# A nanobody meets a bacterial peroxiredoxin

Our target is the thioredoxin-dependent peroxiredoxin of *Glaciibacter flavus*, from a family of enzymes that reduce peroxides. The site spans loops, strands and helices, mixing small hydrophobic side chains with charged ones.

Target sequence: MREPPLRQRSPRVPWRTECPPEPFGSATHWHPSPSETIDDAETTIAEVAAGRPAVLVFYLGAWCPYCNLTLNHYNETLAPALAERDVALIAISPQHADGSRAAVANGDLGSTVLSDPDNRLATALGIVTAPSHEAQQAHAALRFAVKDSNADDTPAIPFPTVLVIERDQTIRFADVHVDYTTRTETAEILAAVDAL

We start from this 115-residue nanobody: EVQLVESGGGLVQTGDSLRLSCAASGSISGFQPMAWFRQAPGKQRELVARVNSKGKTYYADFAKVRFTISRDTAKQTVYLQMSSLRPEDTAVYYCAVPLRTSLYWGQGTQVTVSS

The predicted pose of the binder on its target:
């Protein structure tokens, strides 16, 4: 049982409540489009994984405080455990490549950070959403617009999502969060990885 | 910033052996894997082999019998020993390391296997 999200109680910023489409049920494998590194080099999830299974973490962007807390938690707890299991950890957002996200020294065990321009990966997975009109107005009052951080200049963002994929890109676990203040627990992710 | 420098490529004949090396400059965490990819003319880059920090290896099917990957963690160097080379092994061979900021690639070293 999850506690109610704090955002829904304090601010009037509703997320989409529609159930995500059947996550990957008809396709046990998925052909992801190219992504970009934070220095704008084109790559693919398969190249970054380098023959490993992978945990993919879709997040809204570096501007999102809850996403930053989640990624920091995963880098501290999940990344070492995945390294021991020879599994890649990859974080993906629609955000422009930005040097501010590369605060970690080279060789860190943290996630590899990729840009999903135009939300191509997120669209193929059916996990695209946008902030509500009210949320966009609140962001503007704080002199922020999601579209300004995104590579495609739109407010489109993914639902926070964790996928566990096999080496051949087959999806074995998917957990989609309509409430961006919640996250998939490390233990649940590791259980899915261990079931591969 | 990490840079990867490959060496050891060249022109050889069918049946020959070659040993490729890739040295990393800059700090790489002891947990990051190092990998070899190759790209033949007109083809997509493909994984050849990977070795993690504990020495566990993975090989593409075409490489399992004839190629051996190894690493020297103290020198931050990965090796690819290639034996019984065939003309279809002709490609540019790239060293790669996935880091937080990027998937880092070396410049590549050409391996050409004549009949």

Every structure here is a prediction, and every effect on binding is computed from those structures rather than measured. Numbering runs sequentially along each chain, without an antibody scheme.

At the outset, the binder's framework covers target Glu47 and Ala50. Of its three binding loops, CDR1 and CDR2 meet the area around target Arg52 and Asp86, while CDR3 lies along the strand carrying Thr112 and Val113.

## The binding loops and the edge of CDR2

We begin with p.Phe31Met and p.Tyr58Gln together. Binder Phe31, in CDR1, rests on target Ala83, and Tyr58, in CDR2, on target Arg167. Predicted binding is far weaker, with no reliable placement for the nanobody. Losing two aromatic faces may cost too much packing, though we cannot separate their effects.

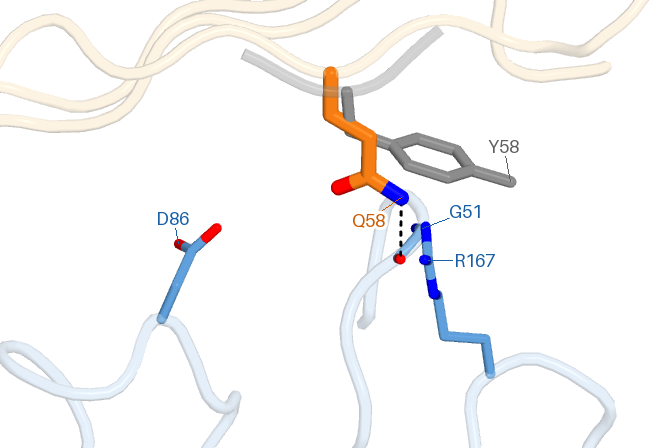
Here p.Tyr58Gln appears with the old side chain in gray, the new one in orange, and target Gly51, Asp86 and Arg167 in blue. The close-ups each come from a single predicted structure, whose polar contacts are dashed; only those that persist from model to model count as bonds in the text.

Now take p.Asn52Asp with p.Arg100Gly. In CDR2, Asn52 just grazes target Asp86. In CDR3, Arg100 lies against target Val104 and Val113, pairing backbones with the latter. This variant ranks far lower, and its binding position is uncertain. Repulsion between acids, a floppier CDR3, or both could be responsible.

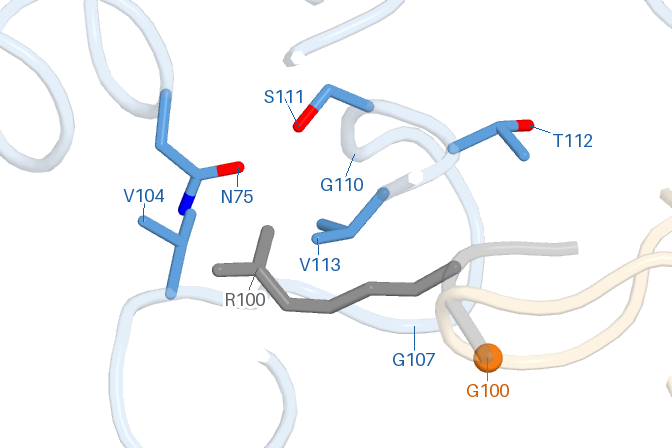
The p.Arg100Gly mutation is shown with target residues including Val104, Ser111, Thr112 and Val113.

What about p.Ala35Tyr, in CDR1, where the alanine lightly brushes target Ala50? The modelled interface deteriorates sharply, and no convincing complex emerges. There is probably too little room here for a tyrosine ring.

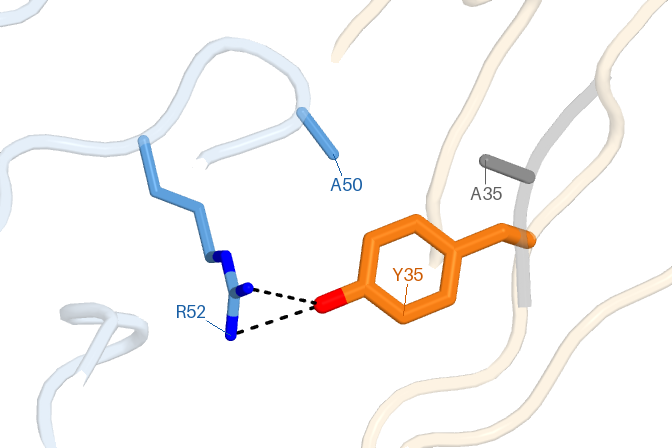
We see p.Ala35Tyr beside target Ala50 and Arg52.

Next, p.Tyr58Gly removes the CDR2 ring that leans on target Arg167. The variant is predicted to bind better and becomes our working design. Gly58 has no lasting target contact, while binder Arg100 gains packing against target Leu109. The ring seems dispensable in this setting, although the contacts do not clearly explain the gain.

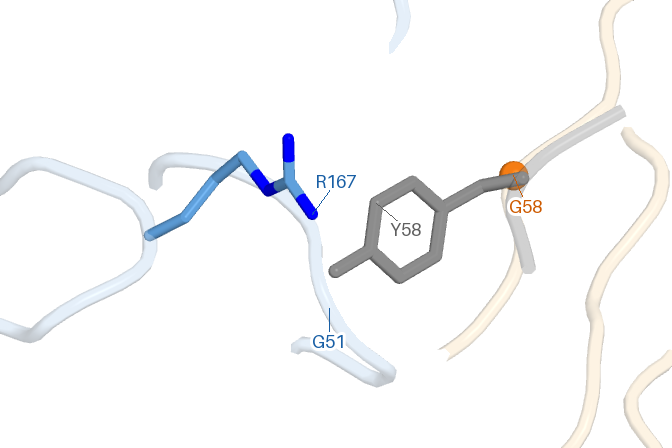
This view shows p.Tyr58Gly with target Gly51 and Arg167.

## CDR3 and the target's charged patches

With Gly58 in place, we try p.Ser102His, at a CDR3 serine that sits against target Thr37. Predicted binding is weaker. Yet the histidine packs against target Asp39 and hydrogen-bonds to it. Perhaps accommodating the larger ring costs more than that bond returns.

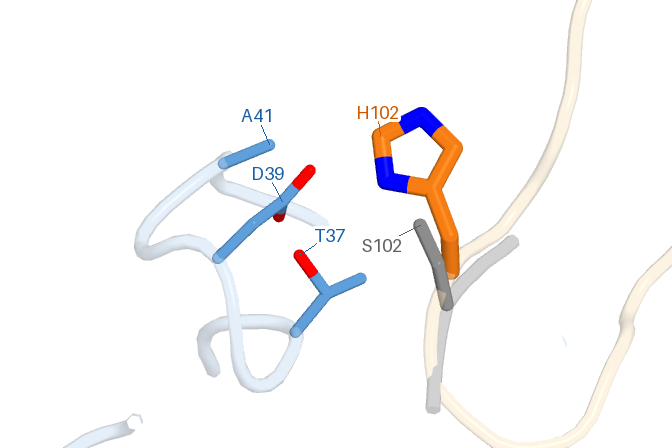
Target Thr37, Asp39 and Ala41 accompany p.Ser102His.

Consider p.Pro33Arg together with p.Leu99His. Pro33, in CDR1, contacts target Arg52, and the backbone of Leu99, in CDR3, hydrogen-bonds to target Thr112. The pair ranks far below the working design and yields no trustworthy arrangement. Placing one arginine against another is a plausible cause, but the histidine may contribute.

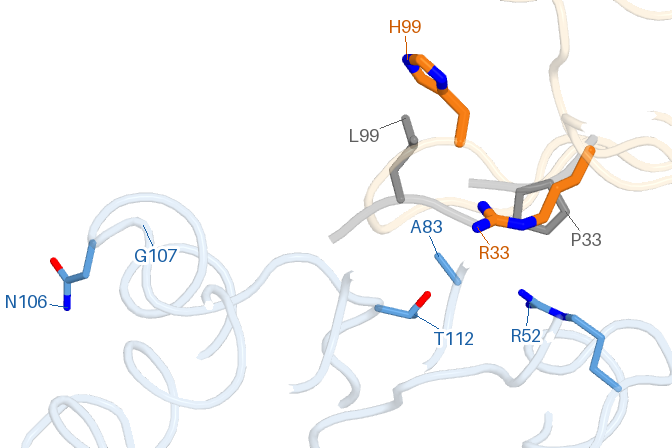
Both p.Pro33Arg and p.Leu99His are drawn, with target residues including Arg52 and Thr112.

Further along CDR3, p.Leu103Lys replaces a leucine lying against target Glu47. This variant is predicted to bind much more weakly, with no dependable docking position. You might expect a salt bridge, but binder Arg45 already supplies one to Glu47. The position more likely needs leucine's branched, nonpolar surface.

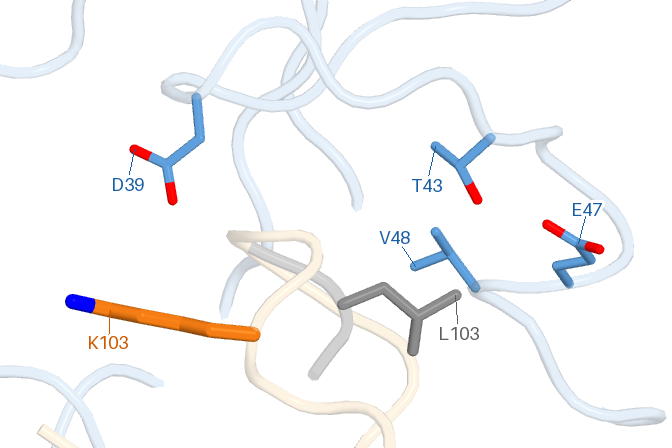
The p.Leu103Lys variant is overlaid on the working design's pose, near target Asp39, Thr43, Glu47 and Val48.

Now we combine p.Leu99Ile and p.Tyr104His in CDR3. Binder Leu99 has its backbone bond to target Thr112, while Tyr104 makes no consistent target contact. The modelled interface deteriorates. Ile99 only skims Thr112, and His104 stays unengaged. Isoleucine branches close to the backbone and might disturb that bond, though either mutation could be at fault.

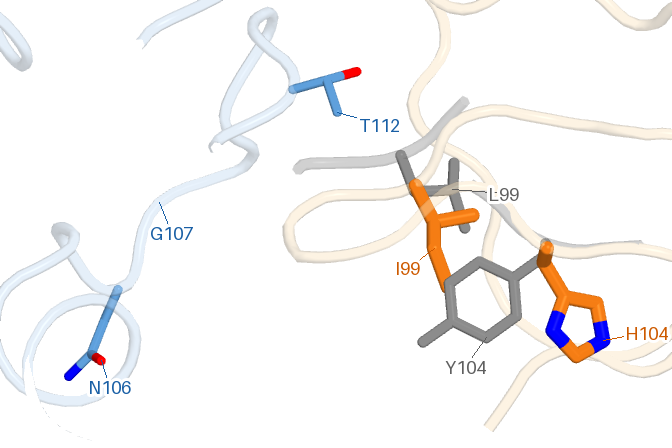
Here are p.Leu99Ile and p.Tyr104His, with target Asn106, Gly107 and Thr112.

We return to p.Asn52Asp, this time alone. In the working design, binder Asn52 hydrogen-bonds to target Asp86. Predicted binding is far weaker, and the nanobody cannot be placed with confidence. Aspartate keeps the shape but trades a hydrogen-bond donor for a negative charge, which probably repels Asp86.

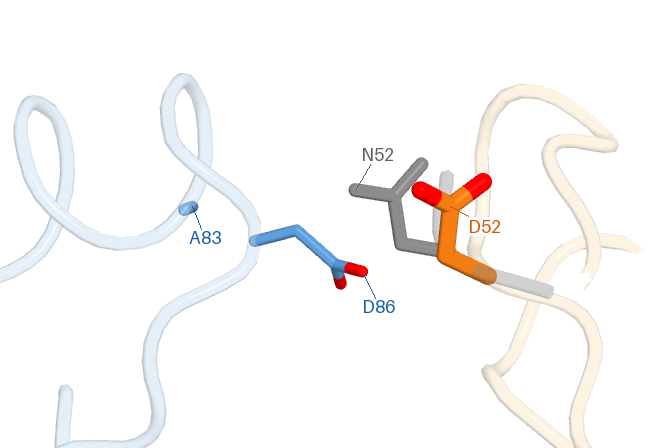
The p.Asn52Asp mutation appears beside target Ala83 and Asp86.

With p.Leu103Gly, we remove the CDR3 side chain that meets target Glu47. The variant ranks far lower, leaving no clear binding geometry. Taken with the lysine result, this suggests that hydrophobic bulk matters here.

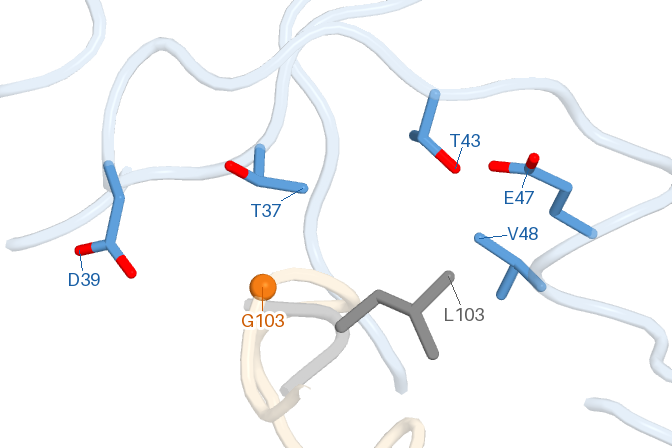
This close-up shows p.Leu103Gly with target residues including Thr43, Glu47 and Val48.

Next door, p.Ser102Glu changes the serine resting on target Thr37. The modelled interface deteriorates severely, and the complex is too uncertain to read contacts from. Glutamate probably brings both excess length and an unwelcome negative charge near target Asp39.

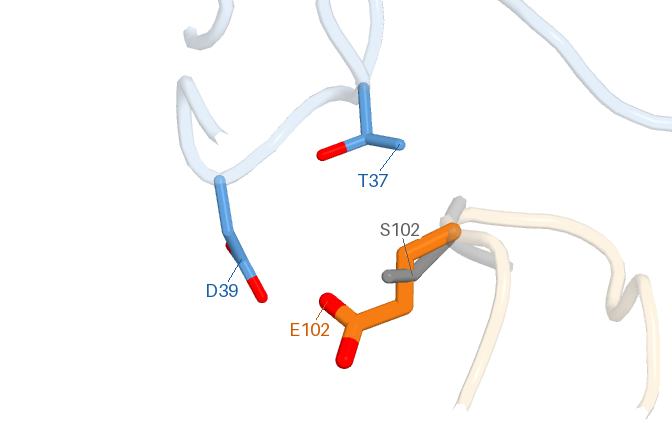
We see p.Ser102Glu with target Thr37 and Asp39.

Then comes p.Leu99Phe, at the CDR3 residue whose backbone bonds to target Thr112. Predicted binding is essentially unchanged, so we keep the working design. Phe99 has no persistent target contact. Binder Thr101 gains packing and a backbone bond with target Val113, and Ser102 reaches target Ile38. Meanwhile, binder Phe31 leaves target Pro80 and Ala83, and Arg100 leaves target Leu109. The gains and losses appear to cancel.

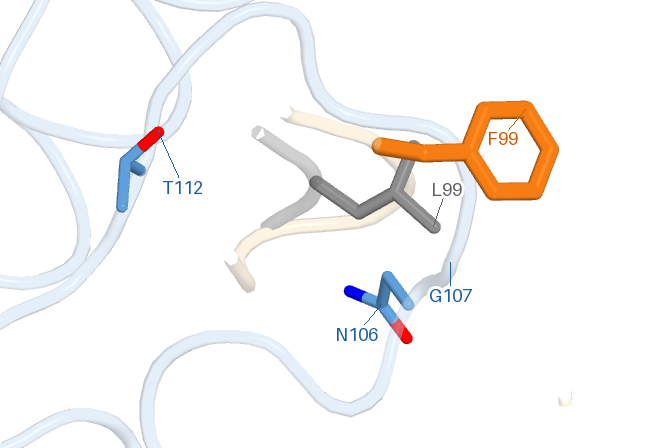
Target Asn106, Gly107 and Thr112 are drawn with p.Leu99Phe.

## The target's Ala50 loop and Val113 strand

Back in CDR1, p.Pro33Trp replaces the proline touching target Arg52. This variant is predicted to bind more tightly, and we carry it forward alongside Gly58. Trp33 covers target Ala50 as well as Arg52, and the nanobody shifts. Binder Thr101 now packs and pairs backbones with target Val113. In exchange, binder Phe31 releases target Pro80 and Ala83, and binder Arg50 loses its bond to the backbone of target Gly51. The broad indole plausibly gives Arg52 a better surface to lie on, though the shift may also help.

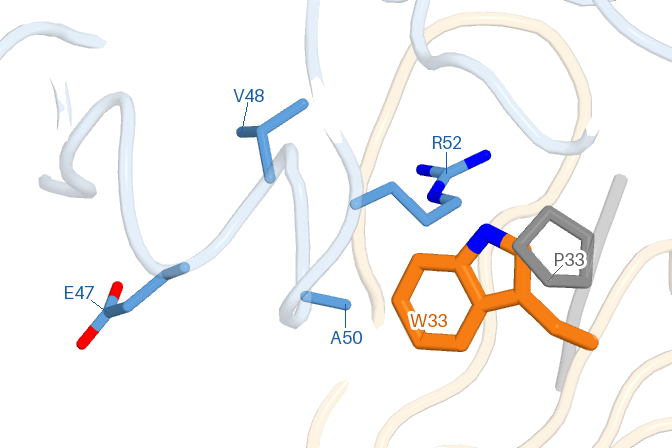
Here p.Pro33Trp is shown with target Glu47, Val48, Ala50 and Arg52.

In CDR3, p.Arg100Trp changes an arginine that now makes only glancing contact with target Ser111. The result ranks far lower, without a credible bound arrangement. So slight a contact does not explain the loss; perhaps the loop cannot accommodate a rigid, bulky ring.

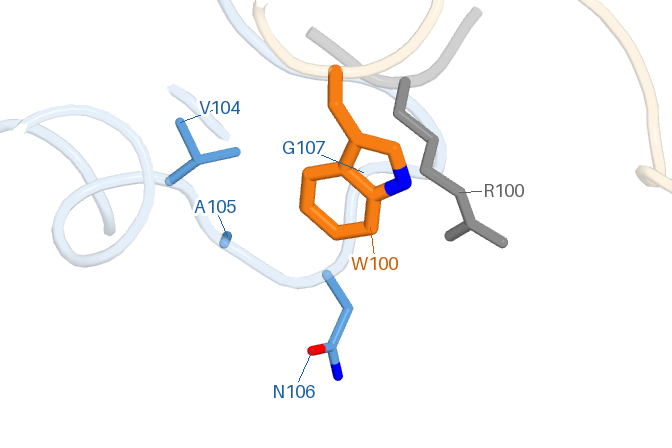
The p.Arg100Trp mutation is drawn with target Val104, Ala105, Asn106 and Gly107.

Now we pair p.Gly58Tyr with p.Thr101Ser. Gly58, in CDR2, has no stable target partner, while Thr101, in CDR3, contacts target Val104 and Val113 and shares a backbone bond with the latter. The modelled interface improves, and we keep both mutations. Tyr58 lies against target Gly51 and Arg167. Ser101 retains the threonine's contacts and adds a hydrogen bond to the backbone of target Ser111. Binder Ser102 also gains packing against target Ile38 and a hydrogen bond to Asp39. The smaller serine may seat CDR3 better, and tyrosine may suit the shifted pose, but we cannot credit either alone.

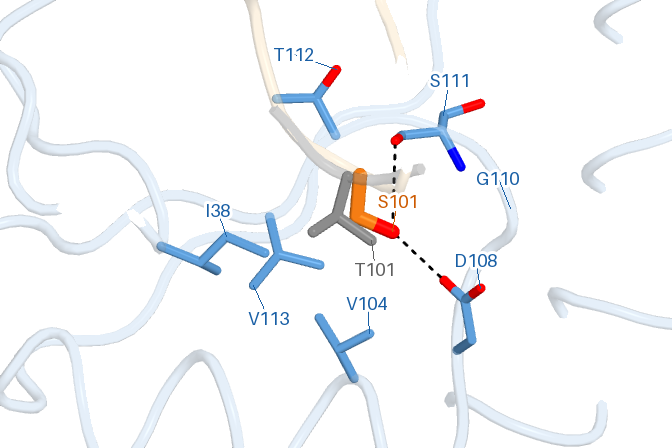
We see p.Thr101Ser among target residues including Ile38, Val104, Ser111 and Val113.

## The whole interface

That variant is our best overall: EVQLVESGGGLVQTGDSLRLSCAASGSISGFQWMAWFRQAPGKQRELVARVNSKGKTYYADFAKVRFTISRDTAKQTVYLQMSSLRPEDTAVYYCAVPLRSSLYWGQGTQVTVSS

It ranks far higher than the start, and its interface is predicted with confidence. Because position 58 returns to tyrosine, the net changes are just p.Pro33Trp and p.Thr101Ser.

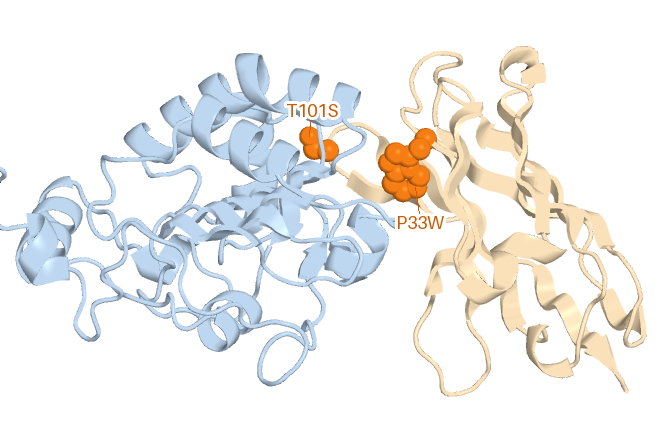
The final complex shows the target in pale blue, the binder in pale orange, and side chains that differ from the start as orange spheres.

So what does this target want? Around its Ala50 and Arg52, the predictions favor a broad aromatic at binder position 33 and a small residue at 35. Facing target Asp86, they favor a neutral hydrogen-bond donor at binder position 52, while binder Arg50 supplies a salt bridge. The value of tyrosine at 58 seems to depend on context.

In CDR3, they favor small hydroxyl-bearing residues at 101 and 102, pairing with target Val113 and Asp39 respectively, and leucine at 103 against target Glu47 and Val48. The binder's framework residues Phe37, Arg45, Leu47 and Trp105 complete the cover over target Glu47 and Ala50, although no variant tests them.

The predictions argue against acids at binder positions 52 and 102, bulky rings at 35, 100 and 102, and lysine or glycine at 103.